The nanobody covered a helical surface of pyridoxamine 5-phosphate oxidase from Vibrionaceae, where leucine, isoleucine, valine and alanine side chains lay among charged glutamates, lysines and an arginine.

Target sequence: MNHNLALLPPDEKQKIELDKQASFSVWQVKNALADKSILTHQAKEITDENERAHFIECVEKYSKMMGL

Starting nanobody: DVQLVESGGGLVQPGGSLRLSCAASGFTLDFYAMGWFRQAPGKEREFIGAIYLLVDAAYYADSEQGRFTISRDNSKNTLYLQMNSLRPEDTAVYYCAKKEMTLKINYREENYRYWGQGTLVTVSS

In silico complex, binder last:
Amino acid sequence: MNHNLALLPPDEKQKIELDKQASFSVWQVKNALADKSILTHQAKEITDENERAHFIECVEKYSKMMGL
Amino acid sequence: DVQLVESGGGLVQPGGSLRLSCAASGFTLDFYAMGWFRQAPGKEREFIGAIYLLVDAAYYADSEQGRFTISRDNSKNTLYLQMNSLRPEDTAVYYCAKKEMTLKINYREENYRYWGQGTLVTVSS
């Protein structure tokens, strides 16, 4: 179902993009390529409360997976 | 098991400041959110603010007008509420609380699983 992202509603596309952003940012922090503060800054830049909570949940998910 | 213990309440004059502490045990300050609430006599419990622990980002009720700050010290496993410019209407029992998940709305008390027993703040001249 998700192999064609162009057919998804805009809010679902945004959730996928936030998941990707979280994954990449956590990976950068895990590998000492970025400071942990990038996670704080990125969360604060998201003005929509539901999108922000989703991003933060994804950061938590990837942090647990990567052993951060 | 999870325990939360608030302290630092007391009597303070209007315009004064006070820092409340919430000592946590049974978990580390790493995941989900913690919040501060208060309950004045005869009123419903009111949301003050919450912090998402992993990303270290705090969000506050509009009614606080920038007077309160949530922070923490992970080495002491303790959450703080710094309260400035206190008014008599800030008189209340103050509670810290912890959620077990990120996605539920922070201002609703029913979304918080664990609660402290509260610390009384009295603002009076």
């Amino acid at each position: 179902m998700n192999h064609n992202l162009a057919l998804l509603p805009p809010d679902e596309k945004q959730k996928i993009e936030l998941d990707k952003q979280a994954s990449f940012s956590v990976w950068q922090v895990k590998n000492a390529l970025a400071d942990k503060s990038i996670l704080t800054h990125q969360a604060k830049e998201i003005t929509d409360e539901n999108e922000r909570a989703h991003f933060i949940e994804c950061v938590e998910k990837y942090s647990k997976m990567m052993g951060l | 098991d999870v325990q939360l213990v608030e302290s630092g309440g007391g009597l303070v004059q209007p315009g004064g400041s006070l820092r409340l502490s919430c000592a946590a045990s049974g978990f580390t300050l790493d995941f989900y959110a913690m919040g501060w609430f208060r309950q004045a006599p005869g009123k419903e419990r009111e949301f003050i603010g919450a912090i998402y622990l992993l990303v270290d980002a705090a969000y506050y009720a509009d009614s606080e007008q920038g007077r309160f700050t949530i922070s923490r010290d992970n080495s002491k496993n303790t959450l703080y509420l710094q309260m400035n410019s206190l008014r008599p209407e800030d008189t209340a029992v103050y509670y810290c609380a912890k959620k077990e998940m990120t996605l539920k709305i922070n201002y609703r008390e029913e979304n918080y699983r664990y609660w402290g027993q509260g610390t009384l703040v009295t603002v009076s001249s």

All structures and shifts in binding described here were computed, and none was checked by experiment. Each design was made from the best one so far, called the baseline, and compared with it. Every replacement was in the nanobody, whose binding loops are CDR1, CDR2 and CDR3.

## Glycine at 54

Glycine in place of Leu54 in CDR2 was predicted to impair binding severely. The leucine had rested against target Val59 and Glu60, and the variant could not be placed reliably. Glycine has no side chain, so it probably gave up that nonpolar contact and may have loosened the loop.

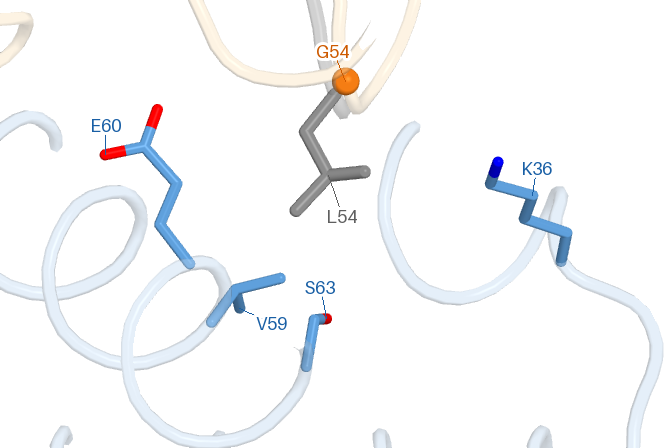
Glycine (orange) in place of Leu54 (gray), overlaid on the baseline pose, with target Lys36, Val59, Glu60 and Ser63 in blue. Throughout, dashed lines are the polar contacts of just the one model drawn; the text goes by what most predictions agree on, which may be fewer bonds.

## Leucine at 32

Leucine in place of Tyr32 in CDR1 was predicted to be very damaging. Tyr32 had made a backbone hydrogen bond to target Glu60 and a hydrogen bond to target Lys64. No dependable complex emerged, perhaps because leucine lacks tyrosine's flat ring and hydroxyl.

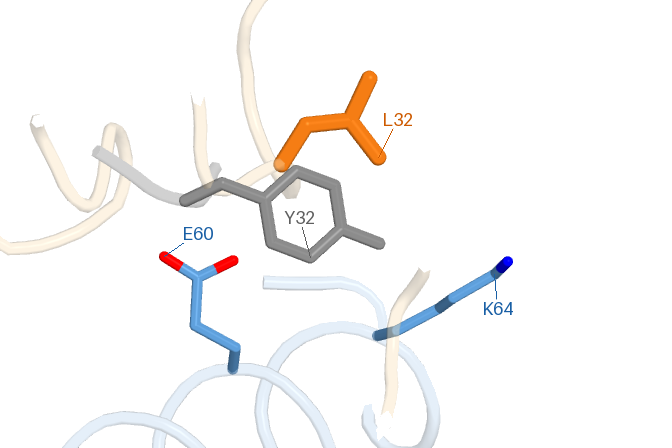
Leucine in place of Tyr32, with target Glu60 and Lys64.

## Serine at 31, arginine at 103

Serine in place of Phe31 in CDR1, with arginine in place of Leu103 in CDR3, was predicted to impair binding greatly. Phe31 had lain against target Glu60 and Lys64, and Leu103 against target Ala53 and Glu57. The new contacts were uncertain, and losing either hydrophobic side chain could have been responsible.

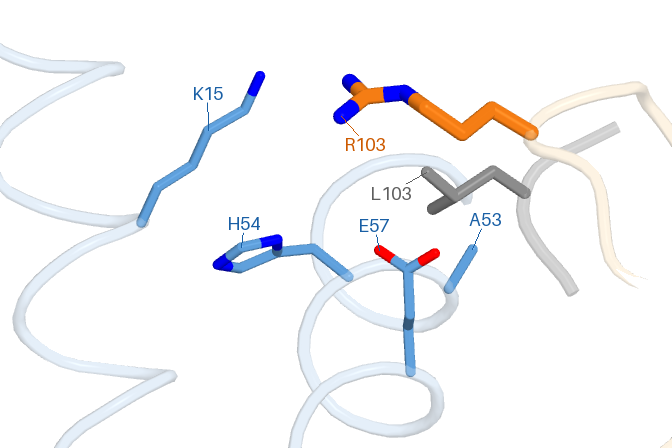
Arginine in place of Leu103, overlaid on the baseline pose, with target Ala53, His54 and Glu57.

## Arginine at 59

Arginine in place of Tyr59 in CDR2 was predicted to be highly damaging. The tyrosine had both leaned on target Arg52 and hydrogen-bonded to it. The variant's position was unresolved, but repulsion between the arginines was a plausible cause.

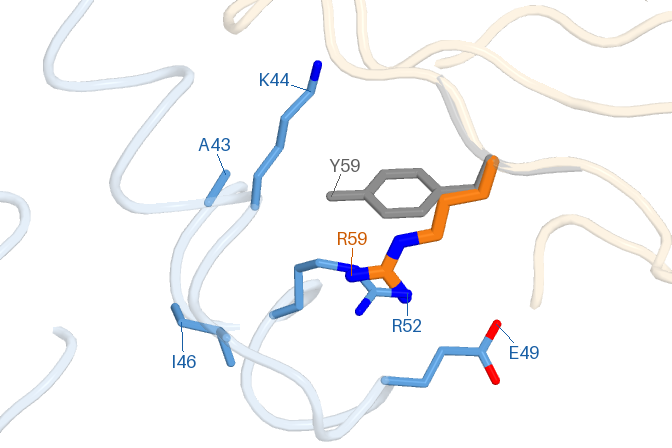
Arginine in place of Tyr59, overlaid on the baseline pose, with target Lys44, Glu49 and Arg52.

## Threonine at 55, serine at 57

In CDR2, threonine in place of Val55 and serine in place of Ala57 were together predicted to impair binding sharply. Val55 had nestled among target Leu39, Ala43 and Ile56, with a backbone hydrogen bond to Thr40, while Ala57 had touched target Lys44. Modelling gave no trustworthy arrangement. Hydroxyls may have been costly to bury on this largely nonpolar patch, though neither replacement was tested alone.

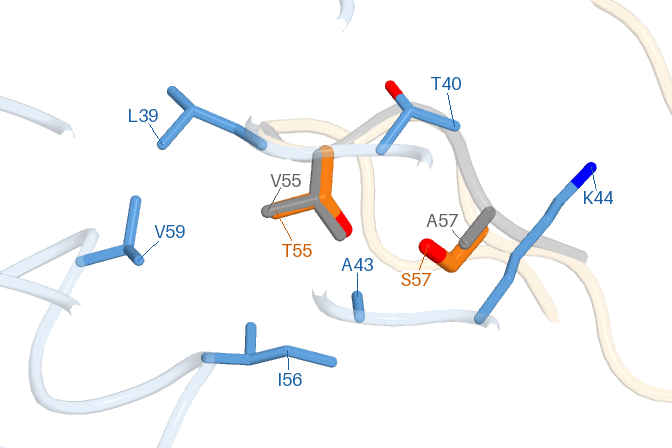
Threonine and serine in place of Val55 and Ala57, overlaid on the baseline pose, with target Leu39, Ala43, Lys44 and Ile56.

## Tryptophan at 32

Tryptophan in place of Tyr32 was predicted to be severely damaging. Whether the hydrogen bonds to target Glu60 and Lys64 survived could not be determined. Taken with the leucine design, this suggested that tyrosine's particular shape or hydroxyl mattered more than hydrophobic bulk.

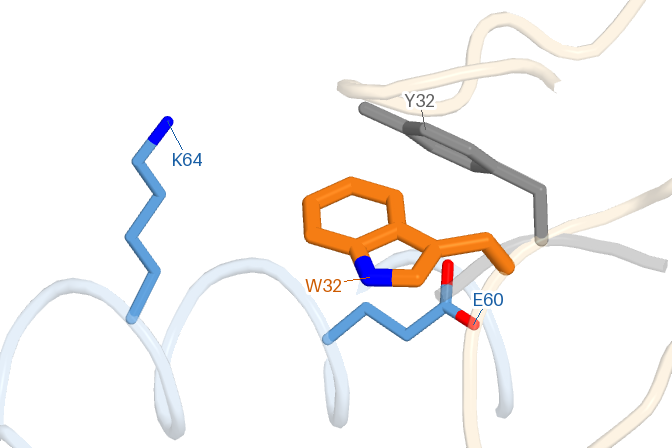
Tryptophan in place of Tyr32, with target Glu60 and Lys64.

## Aspartate at 103

Aspartate in place of Leu103 was predicted to impair binding, though less drastically than the preceding replacements. Leucine had covered target Ala53 and Glu57. Aspartate's contacts remained unclear, but it offered less nonpolar surface and was probably repelled by that glutamate.

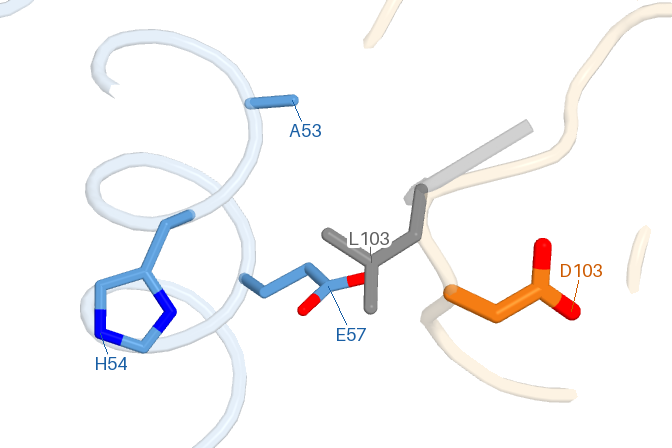
Aspartate in place of Leu103, with target Ala53, His54 and Glu57.

## Arginine at 107

Arginine in place of Tyr107 in CDR3 was predicted to improve binding. The tyrosine had lacked a lasting partner on the target, whereas arginine formed a salt bridge with target Glu49. Nanobody Tyr59 also moved its hydrogen bond from target Arg52 to the backbone of target Ala43. The gain probably came from pairing opposite charges at a position with little contact to lose. This design became the baseline.

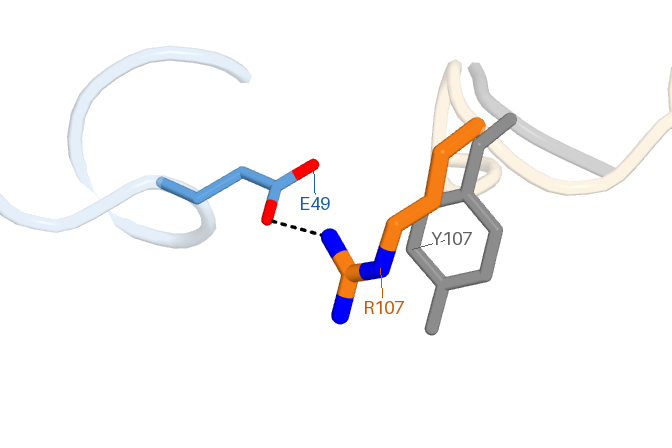
Arginine in place of Tyr107, with target Glu49.

## Isoleucine at 57

With Arg107 retained, isoleucine in place of Ala57 was predicted to be very damaging. Alanine had sat against target Lys44, and the variant settled into no convincing orientation. Isoleucine branches right beside the backbone and may have crowded this spot.

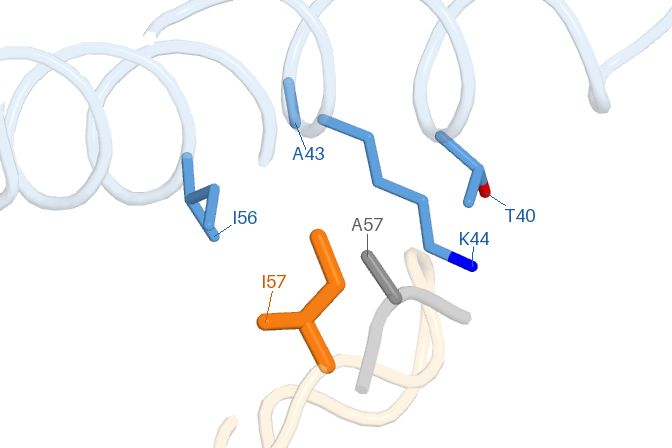
Isoleucine in place of Ala57, with target Thr40, Ala43, Lys44 and Ile56.

## Aspartate at 31, arginine at 103

Aspartate in place of Phe31, with arginine in place of Leu103, was predicted to be highly damaging. Phe31 had contacted target Glu60 and Lys64, and Leu103 target Ala53 and Glu57. The variant's geometry was uncertain, but possible charge pairs apparently did not compensate for the lost hydrophobic side chains.

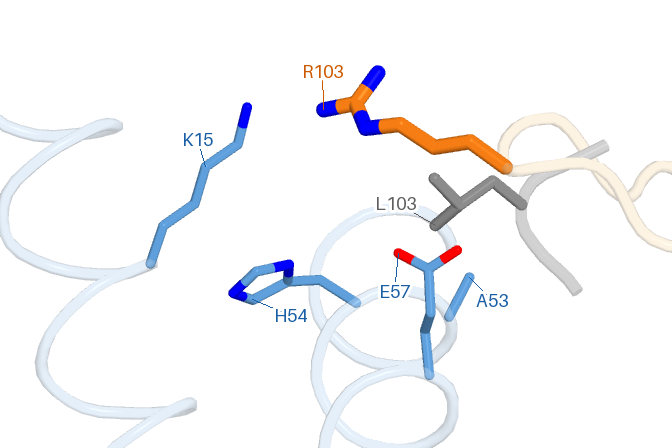
Arginine in place of Leu103, overlaid on the baseline pose, with target Ala53, His54 and Glu57.

## Histidine at 106

Histidine in place of Asn106 in CDR3 was predicted to impair binding greatly. The asparagine had only grazed target Glu49, and the variant yielded no reliable structure. The contacts did not explain so large an effect.

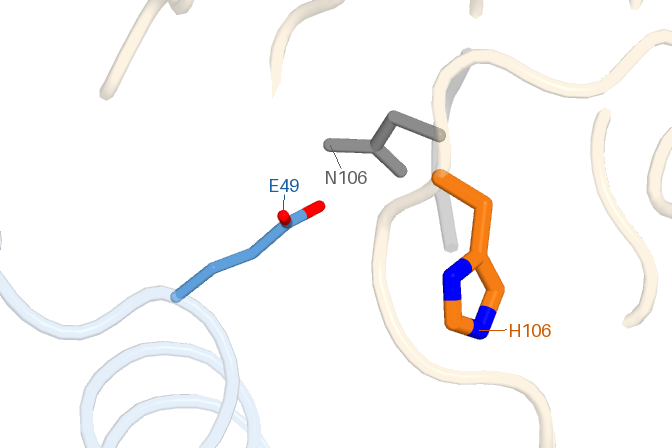
Histidine in place of Asn106, overlaid on the baseline pose, with target Glu49.

## Leucine at 57, serine at 101

Leucine in place of Ala57, with serine in place of Met101 in CDR3, was predicted to be advantageous. Leu57 kept the contact with target Lys44 and reached target Ala43, while neither residue at 101 engaged the target consistently. Nanobody Tyr59 returned its hydrogen bond from target Ala43 to Arg52, and nanobody Val55 lost contact with target Ala43 and Val59. Leucine branches farther out than isoleucine and may have fitted more easily, but its effect could not be separated from serine's. Both replacements entered the baseline.

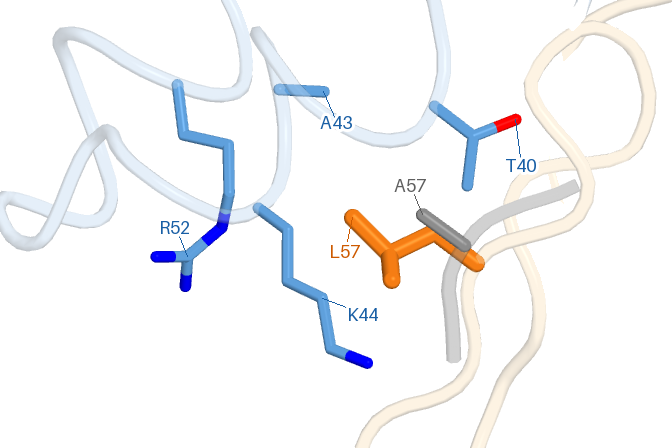
Leucine in place of Ala57, with target Thr40, Ala43, Lys44 and Arg52.

## Asparagine at 31

Asparagine in place of Phe31 was predicted to impair binding severely. No clear binding mode emerged. Glutamate and lysine have hydrocarbon stems, and the ring had probably covered those of target Glu60 and Lys64 better than a small amide could.

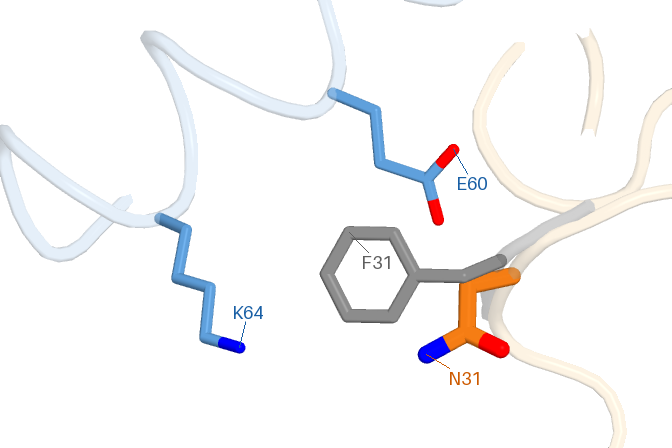
Asparagine in place of Phe31, with target Glu60 and Lys64.

## Asparagine at 54

Asparagine in place of Leu54 was predicted to be very damaging. Its contacts could not be established. Asparagine is roughly leucine's size but polar, so this result, like glycine's, pointed to a need for nonpolar bulk against target Val59 and Glu60.

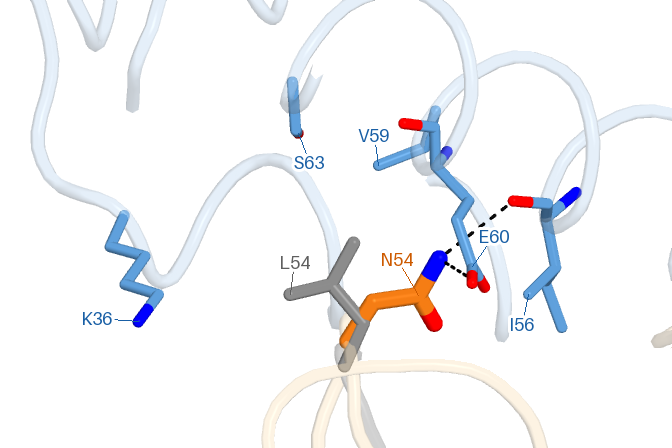
Asparagine in place of Leu54, with target Val59, Glu60 and Ser63.

## Asparagine at 52, threonine at 54

Asparagine in place of Tyr52 and threonine in place of Leu54, both in CDR2, were predicted to impair binding sharply. Tyr52 had covered target Ile56, and Leu54 target Val59 and Glu60. The complex was poorly defined, and either shorter side chain may have left this stretch uncovered.

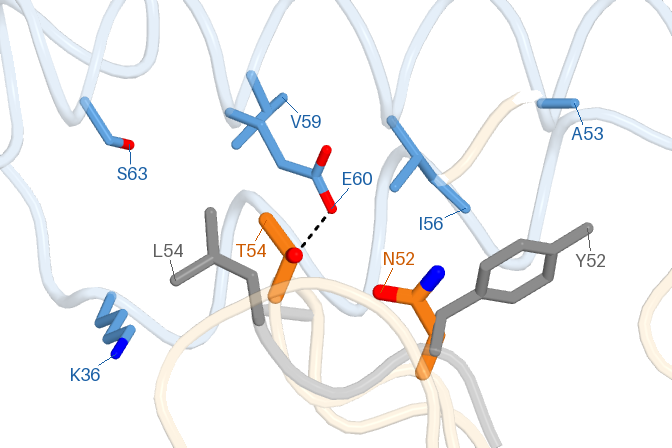
Asparagine and threonine in place of Tyr52 and Leu54, with target Ile56, Val59 and Glu60.

## Arginine at 31, tyrosine at 103

Arginine in place of Phe31, with tyrosine in place of Leu103, was predicted to be severely damaging. Where phenylalanine had rested on target Glu60 and Lys64, arginine brought a positive charge near the lysine's own. Tyr103 kept leucine's contact with target Glu57 but lost those with Ala53 and His54. Both repulsion and reduced packing may have contributed.

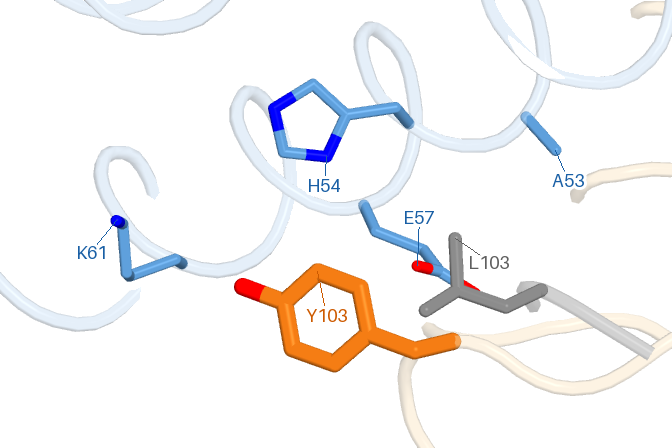
Tyrosine in place of Leu103, with target Ala53, His54, Glu57 and Lys61.

## Glycine at 31, tryptophan at 52

Glycine in place of Phe31, with tryptophan in place of Tyr52, was predicted to impair binding greatly. The variant could not be positioned with assurance. Glycine removed the ring beside target Glu60 and Lys64, which may have been enough, so tryptophan's fit against target Ile56 remained unknown.

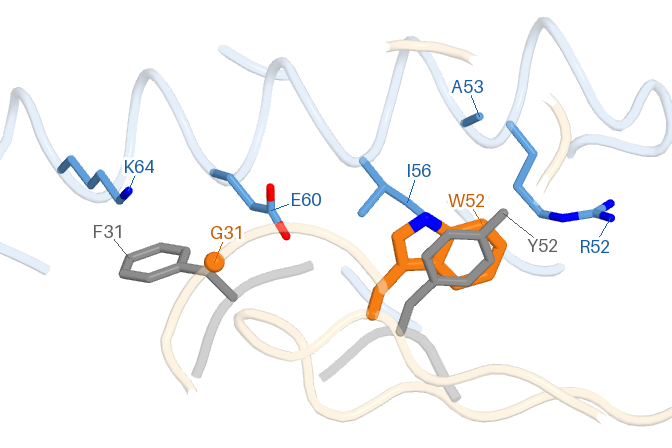
Glycine and tryptophan in place of Phe31 and Tyr52, with target Ile56, Glu60 and Lys64.

## The resulting design

The best design carried Leu57, Ser101 and Arg107. It was predicted to bind far better than the starting nanobody, with moderate confidence in the modelled interface.

Final nanobody: DVQLVESGGGLVQPGGSLRLSCAASGFTLDFYAMGWFRQAPGKEREFIGAIYLLVDLAYYADSEQGRFTISRDNSKNTLYLQMNSLRPEDTAVYYCAKKESTLKINRREENYRYWGQGTLVTVSS

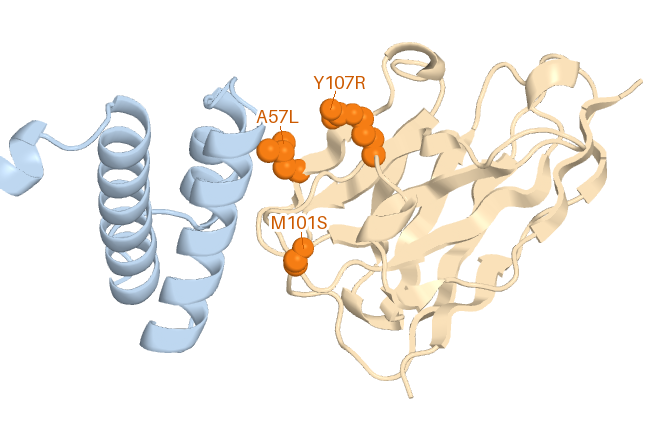
The final complex, with the target pale blue, the nanobody pale orange and the side chains that differ from the start as orange spheres.

The predictions favored hydrophobic and aromatic side chains along the target's helices, even beside charged residues: nanobody Phe31 against target Glu60 and Lys64, Leu54 against target Val59, and Leu103 against target Ala53, His54 and Glu57. Nanobody Tyr52, Val55 and Leu57 extended this cover, though their individual contributions were not isolated. Polar contacts came from nanobody Tyr32 and the unvaried Thr102 to target Glu60, from Tyr59 to target Arg52, and from Arg107 to target Glu49.

On the nanobody, the predictions argued against small or polar residues at 31 and 54, leucine or tryptophan at 32, isoleucine at 57, histidine at 106, and charges facing like charges. They favored keeping the nonpolar contacts and adding a complementary charge at a position that had lacked a partner on the target.